Student: Which surface of dihydroneopterin aldolase, from a Pseudobdellovibrionaceae bacterium, does this 65-residue minibinder cover?

Target: MHQSKMKIKNYEVWVSLGCTKEEQSLSQPVLFNIDILFTSKVLAEDTDQLQDSLDYVALTDIIKAAAEKKSYHMVEHLGSSVAEALKNKINVQYSGSTLVVRTHKLRAPVKNLHNGVEWSCKLTL

Starting binder: GDEAKFARIEELAAQSELVAEQYPDQKRHLKRKASSPEDFQRLVRKKLKTFVKFFEWVVRVIAAQ

Predicted starting complex, target first:
């Protein structure tokens, strides 16, 4: 069985995120990690044509737009909002794919929490 | 003035590893957005009051734990 996967690794977006006005007063970095498991062979594997694949530039633009759209209190909501925007794009040609969105809030106001907090969700599209 | 705010940020960075790590990172972010070295200095100065307020909050929250 042939399966193909696209991974977007550590795409950094600076966002207004946090439960307090103070935390939201400066942008903070968030890293997005996206996995897309396709249901079958992606046509570009044979054709070498952009229109026969999922355009990762478009995906990163969608992530950036959703993440910058508003101030978020919760990383869960930021991650869910990004996941929903990606779902709409992927479903145009690749319905049935599995989407994993990992949203890594690099900074947390917690003593000794060195690498922040990550929210992850997995959707079958 | 601006010099007092720069000095205050340095004090906070001496008190907190998080401030010492985050301030350069915030400046790198502004540098990526800036169109020139002069524009970078302008963006940093524009943000000084906010930097002080934010980093005082970071130190206060961490000290309370």
């Amino acid at each position: 069985m042939h399966q193909s996967k696209m991974k977007i690794k550590n795409y950094e977006v600076w966002v207004s995120l946090g439960c307090t006005k103070e935390e939201q007063s400066l942008s903070q970095p968030v890293l997005f990690n996206i996995d897309i498991l396709f249901t079958s062979k992606v046509l570009a594997e044979d054709t070498d044509q952009l229109q026969d694949s999922l355009d990762y530039v478009a995906l990163t633009d969608i992530i950036k737009a959703a993440a910058e759209k508003k101030s978020y209190h919760m990383v869960e909501h930021l991650g869910s909002s990004v996941a929903e925007a990606l779902k709409n794009k992927i479903n145009v040609q690749y319905s049935g794919s599995t989407l994993v969105v990992r949203t890594h809030k690099l900074r947390a106001p917690v003593k000794n929490l060195h690498n922040g907090v990550e929210w992850s969700c997995k959707l079958t599209l | 003035g601006d010099e007092a705010k720069f000095a205050r940020i340095e004090e906070l960075a001496a008190q907190s590893e998080l401030v010492a790590e985050q301030y350069p990172d915030q400046k790198r972010h502004l540098k990526r957005k800036a169109s020139s070295p002069e524009d970078f200095q302008r963006l940093v100065r524009k943000k000084l009051k906010t930097f002080v307020k934010f980093f005082e909050w970071v130190v206060r929250v961490i000290a309370a734990q």

Tutor: The binder's second helix lies across target E12, W14 and R107. Its third helix and tail cover target E22 through L26 and the loop from P109 to K111. All structures and binding effects here are computed, not measured. Each mutant alters the parent, meaning the best binder so far.

Student: Binder E21, in the second helix, has no steady contact. Does E21→Q retain, exceed or fall short of the parent's binding?

Tutor: It is predicted to far exceed it, and becomes the parent. Q21 rests against target R107. Binder L18 gains target R107 and P109, and binder R28 pairs with target E12, though binder V61 loosens from target P109. The neutral amide may let the helix settle differently.

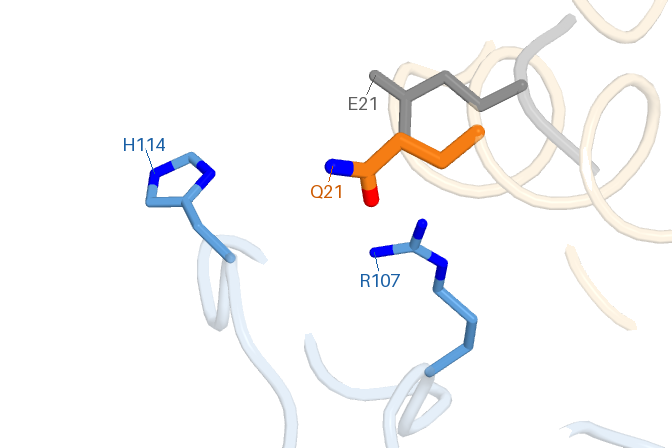
E21→Q near target R107 and H114, with the old side chain gray, the new orange and the target blue. Throughout, dashed lines are the polar contacts of just the one model drawn; the text counts only contacts that most of the models share.

Student: Binder Q26 and H29 flank target W14, while Q26 and Q65 hydrogen-bond to target backbone. Would Q26→I/H29→P/Q65→I give a stronger partner?

Tutor: No, a far weaker one is predicted, with no reliable placement. Isoleucine side chains cannot hydrogen-bond, and proline may disrupt the helix.

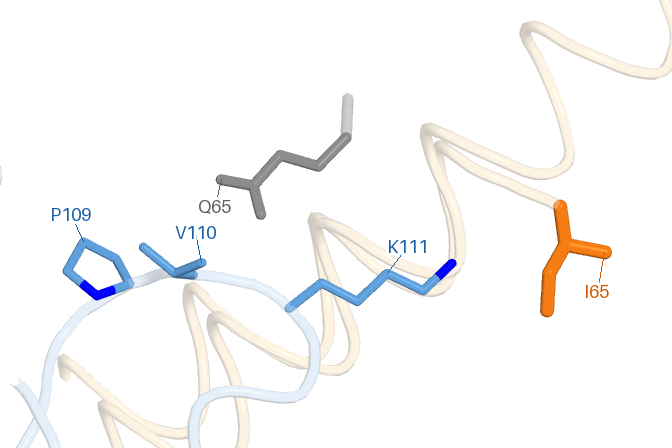
Q65→I, overlaid on the parent's pose, near target P109, V110 and K111.

Student: Binder D25 pairs with target R107, K47 grazes target L26, and W57 touches target E22, E23 and P109. Would dropping D25→Y/K47→D/W57→F mean missing a better binder?

Tutor: No, predicted binding declines sharply. Y25 hydrogen-bonds to target E12, but the salt bridge disappears and the smaller F57 misses target P109. Either loss could matter.

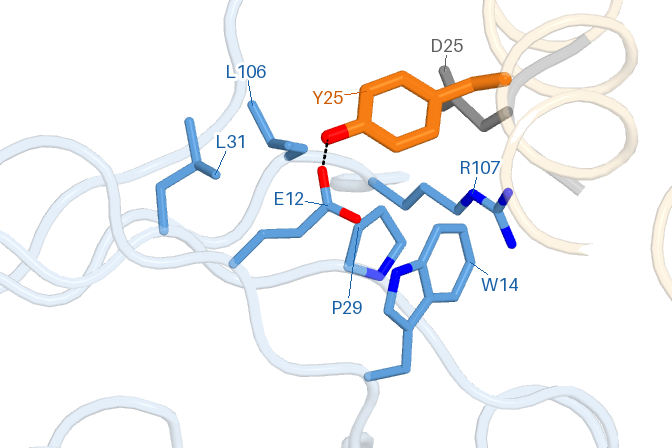
D25→Y among target E12, W14, P29 and R107.

Student: Binder Q22 touches target R107, R28 pairs with target E12, and Q65 grips the target loop. Would Q22→R/R28→Q/Q65→N hurt binding?

Tutor: Yes, it's predicted to hurt badly. R22 still meets target R107, perhaps with charge repulsion. Q28 loses the salt bridge, and N65 seems too short to keep the backbone hydrogen bonds.

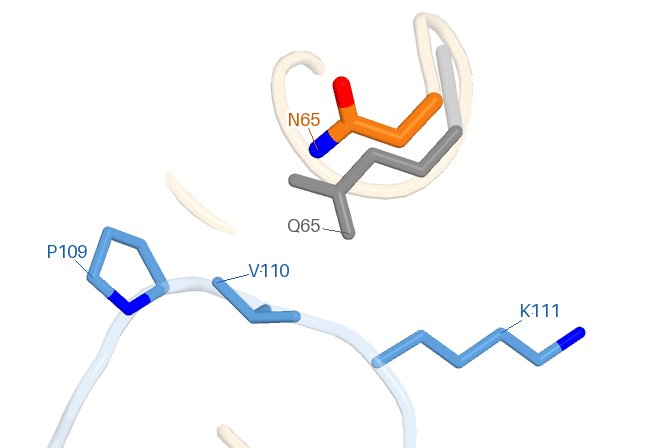
Q65→N near target P109, V110 and K111.

Student: Binder D25 and H29 touch target W14, and I62 lies along the target loop. Does D25→Q/H29→L/I62→F match the parent?

Tutor: It falls far short in the prediction, finding no dependable pose. Losing the charge that pairs with target R107 may contribute.

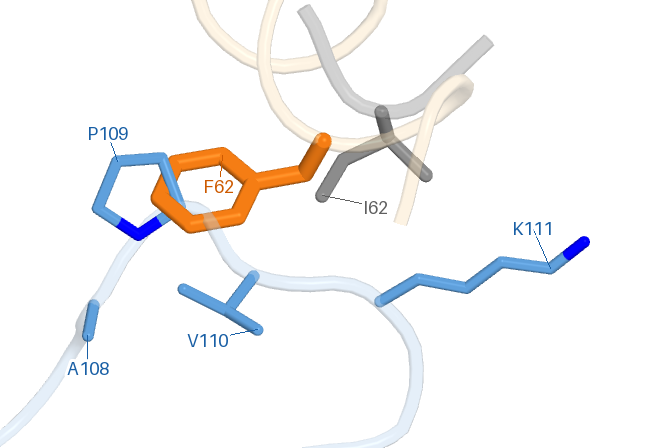
I62→F, overlaid on the parent's pose, near target A108 through K111.

Student: Binder F51 and F54 cover target L26, F54 also touches target E23, and I62 meets the loop. Is F51→V/F54→L/I62→F a stronger partner?

Tutor: No, it's modelled as much weaker. Yet V51 and L54 still touch target L26, and F62 adds a backbone hydrogen bond to target K111. Contact with target E23 goes, but the contacts offer no clear explanation.

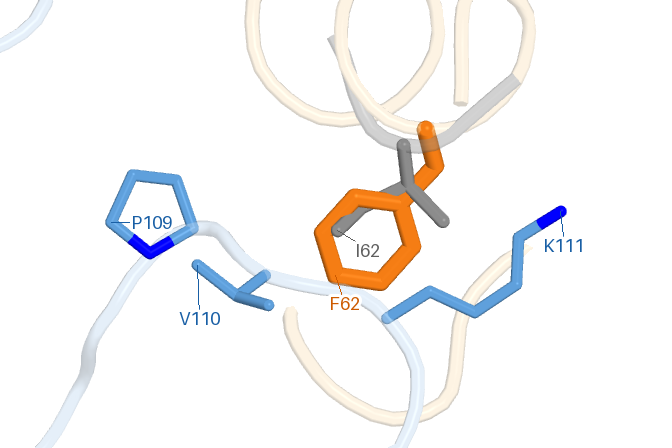
I62→F beside target P109, V110 and K111.

Student: Binder E17 brushes target H114, H29 sits on target W14, and W57 reaches target P109. Would skipping E17→Q/H29→Q/W57→Q cost us a better binder?

Tutor: No, computed binding drops steeply, and the pose is uncertain. Two rings and a charge vanish together, so blame can't be assigned.

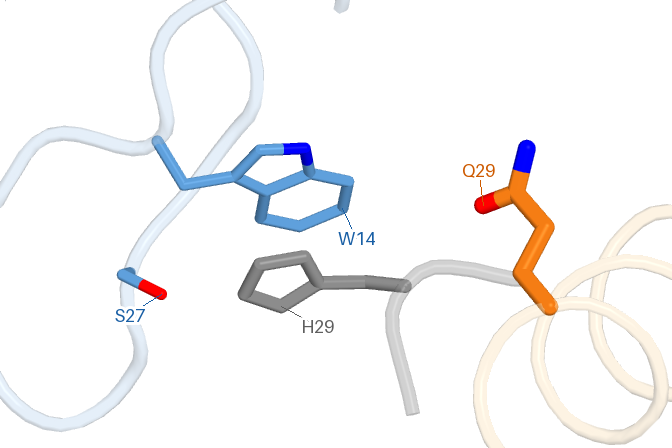
H29→Q, overlaid on the parent's pose, near target W14 and S27.

Student: Binder Q15, in the first helix, has no lasting contact. Would Q15→E hurt?

Tutor: No real effect is predicted, and the parent stays. E15 also stays clear of the target, probably leaving its charge in solvent.

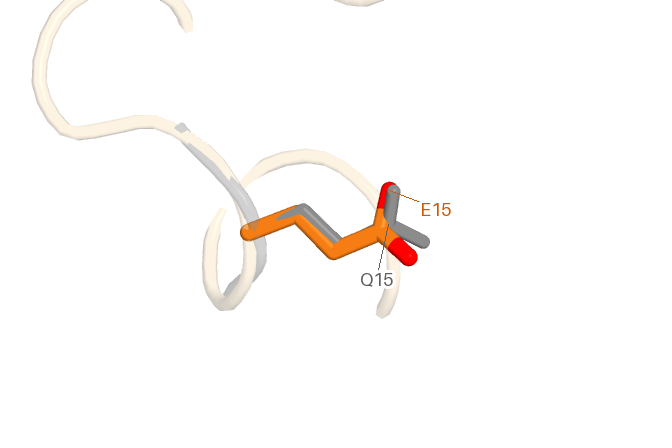
Q15→E, with no target residue close enough to draw.

Student: Binder Q26 bonds to target S27's backbone, H29 touches target W14, and I62 meets the loop. How does Q26→A/H29→N/I62→F compare?

Tutor: Predicted binding falls well short, without a trustworthy pose. Alanine cannot make that side-chain bond, and both smaller residues would cover less of target W14.

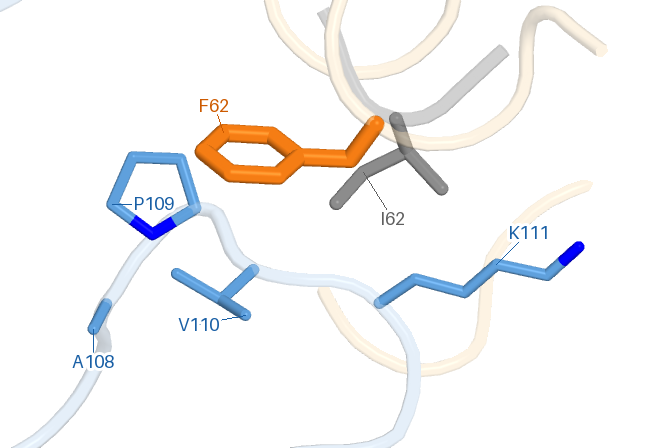
I62→F, overlaid on the parent's pose, near target A108 through K111.

Student: Binder E17 only skims target H114. Does E17→Q alone give a stronger partner?

Tutor: No, a far weaker one is predicted, with no settled placement. So faint a contact doesn't explain that, though the negative charge may matter. This mutation could by itself account for the earlier triple mutant containing it.

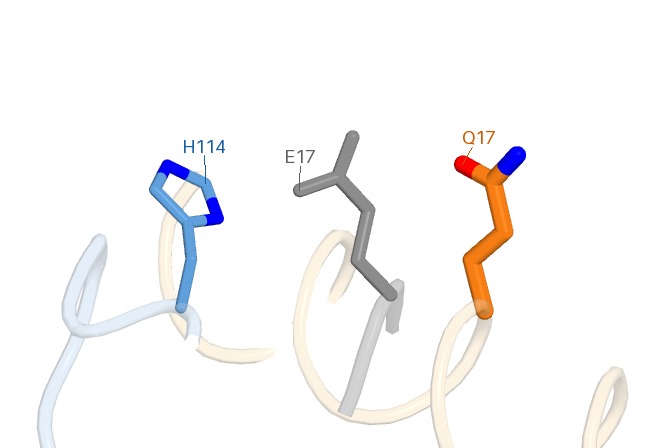
E17→Q, overlaid on the parent's pose, near target H114.

Student: Binder E17 borders target H114, while L18 and I62 both touch target P109. Would dropping E17→V/L18→Q/I62→M forfeit an improvement?

Tutor: No, expected binding declines greatly, and docking is uncertain. Position 17 again loses its charge, and polar glutamine may suit the proline ring less than leucine does.

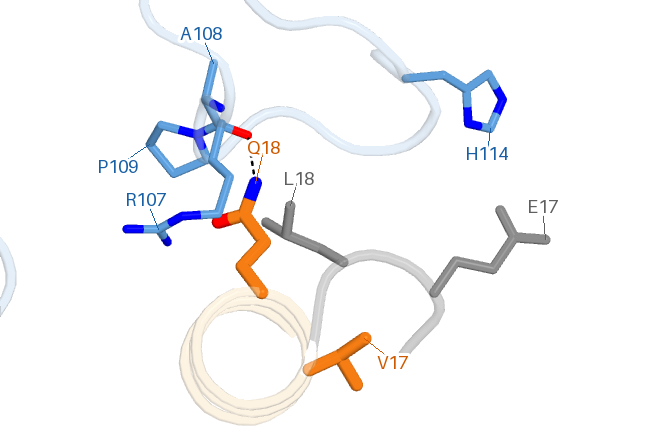
L18→Q and E17→V near target R107, P109 and H114.

Student: Binder D25 touches target W14 and pairs with target R107. Would D25→F hurt?

Tutor: Yes, severely, by prediction. F25 lies against target W14 and P29, but the salt bridge goes, and binder L18 and Q21 lose target R107, as in the tyrosine mutant. Aspartate probably holds that arginine where its neighbors can reach it.

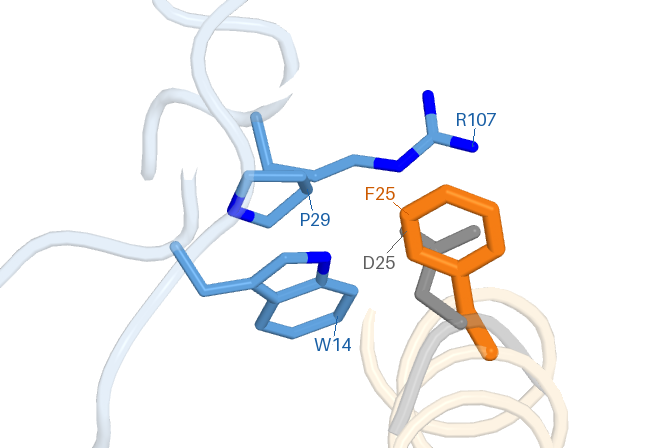
D25→F among target W14, P29 and R107.

Student: Binder Q21 touches target R107, R28 pairs with target E12, and I62 meets the loop. Does Q21→W/R28→H/I62→V retain the parent's binding?

Tutor: It's predicted to fall far short, with no convincing pose. Tryptophan may crowd target R107, and histidine, shorter and mostly neutral, is a poor salt-bridge substitute.

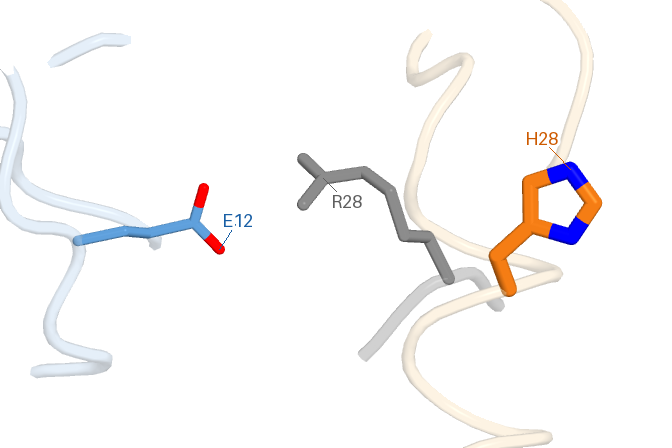
R28→H, overlaid on the parent's pose, near target E12.

Student: Binder F51 covers target L26, W57 lies on target P109, and V61 just grazes that proline. Is F51→E/W57→R/V61→A a stronger partner?

Tutor: No, much weaker in the model, and its placement is unclear. Charges replace two aromatic rings, probably spoiling the nonpolar contacts.

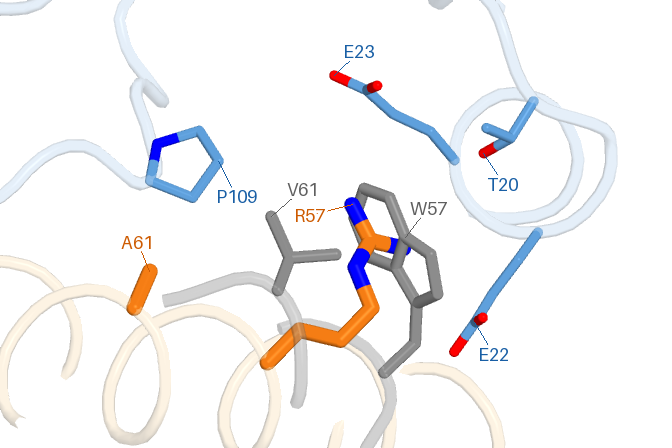
W57→R and V61→A near target T20, E22, E23 and P109.

Student: Binder Q21 meets target R107, R32 pairs with target E12, and I62 lines the loop. Would omitting Q21→L/R32→S/I62→L mean missing a better binder?

Tutor: No, predicted binding plunges, and no reliable pose emerges. Serine cannot keep the salt bridge, though either leucine could share responsibility.

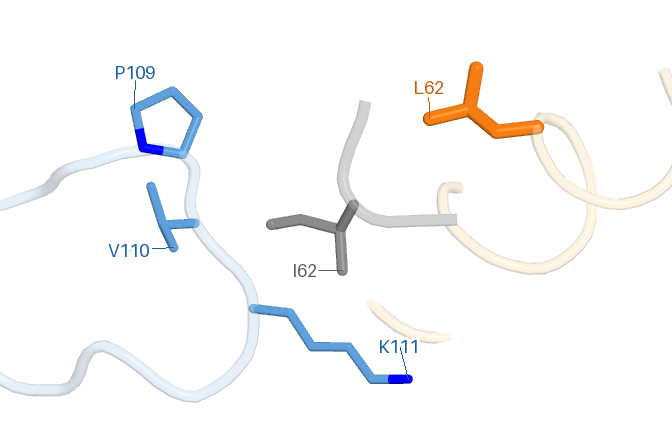
I62→L, overlaid on the parent's pose, near target P109, V110 and K111.

Student: Binder Q26 and Q65 bond to target backbone, and H29 touches target W14. Would Q26→T/H29→F/Q65→M hurt?

Tutor: Yes, it's predicted to hurt greatly, leaving the pose in doubt. Threonine is probably too short for its bond, and methionine lacks the amide.

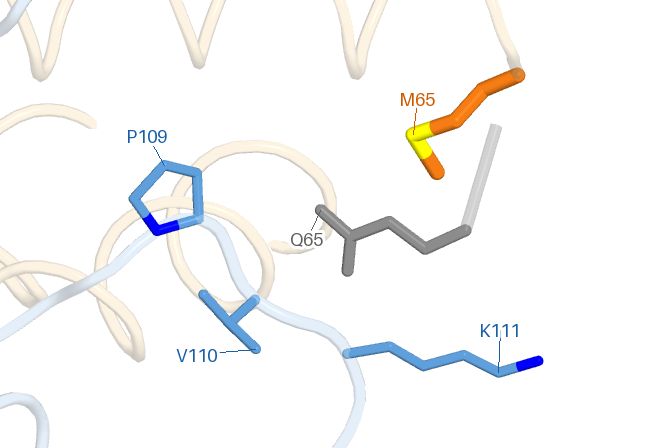
Q65→M, overlaid on the parent's pose, near target P109, V110 and K111.

Student: Binder E10 and A13, in the first helix, lack steady contacts, while Q21 touches target R107. Does E10→R/A13→K/Q21→L exceed the parent?

Tutor: It falls far short in the prediction, with no secure placement. Leucine may suit position 21 poorly, or added positive charge may repel the target's basic loop.

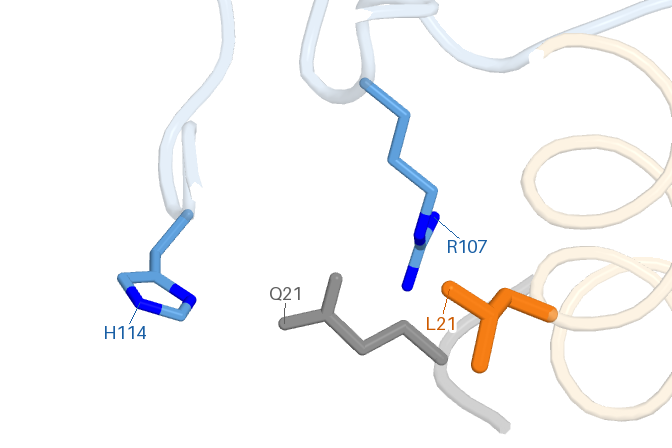
Q21→L near target R107 and H114.

Student: Binder Q22 touches target R107, P24 has no steady contact, and F54 touches target E23 and L26. Would Q22→M/P24→E/F54→V give a stronger partner?

Tutor: Yes, a stronger one is predicted, and it becomes the parent. M22 keeps target R107, E24 makes no steady contact, and V54 keeps only target L26. Binder D25 gains target P29 and W57 gains target T20, while L18 loses target P109. Removing proline may steady the helix, or valine may make room for W57, but no mutation is isolated.

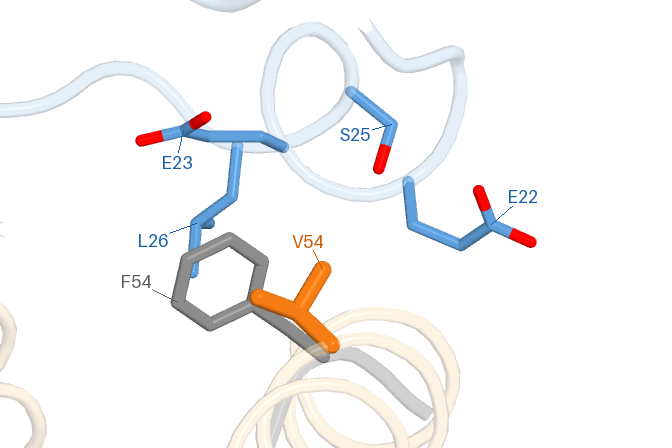
F54→V near target E22, E23, S25 and L26.

Student: Binder F51 covers target L26, while K53 and F55 only brush target S25 and L26, respectively. Would dropping F51→Y/K53→R/F55→I lose a better binder?

Tutor: No, it's predicted to bind about the same, so the parent stays. Y51 keeps target L26, R53 still brushes target S25, and I55 has no steady contact. Preserving the ring and charge probably limits the change.

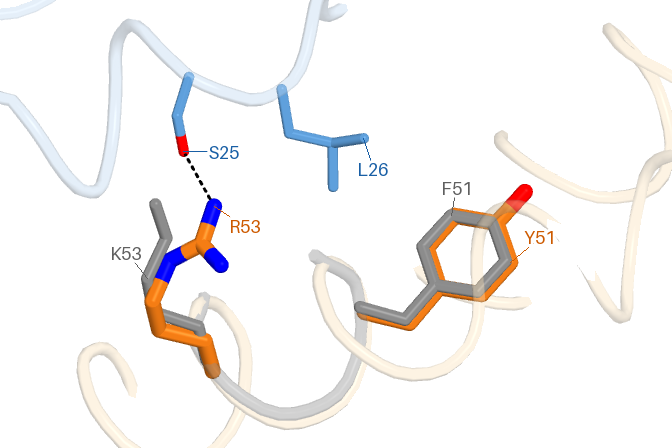
F51→Y and K53→R near target S25 and L26.

Student: Which design is best overall?

Tutor: The one carrying E21→Q/Q22→M/P24→E/F54→V, predicted to bind far better than the start: GDEAKFARIEELAAQSELVAQMYEDQKRHLKRKASSPEDFQRLVRKKLKTFVKVFEWVVRVIAAQ

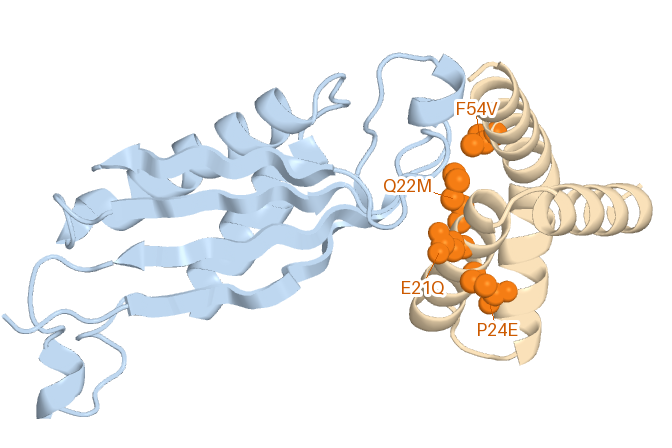
The final complex, target pale blue and binder pale orange, with changed side chains as orange spheres.

Student: So what does this target want from a binder?

Tutor: The predictions favor aspartate at binder 25 to pair with target R107, with L18, Q21 and M22 around that arginine. Single mutants support D25, glutamine over glutamate at 21, and, less explicably, E17.

The remaining evidence comes from contacts and combined mutations. It favors binder R28 and R32 opposite target E12, H29 against target W14, and the long amides of Q26 and Q65 for bonding to target backbone. Binder F51 and V54 supply nonpolar cover for target L26, while W57 and I62 do so for target P109.

Avoid trading salt bridges for aromatic bulk, shortening those glutamines, putting charges in place of the third helix's contacting rings, or assuming that a faint contact is free to change.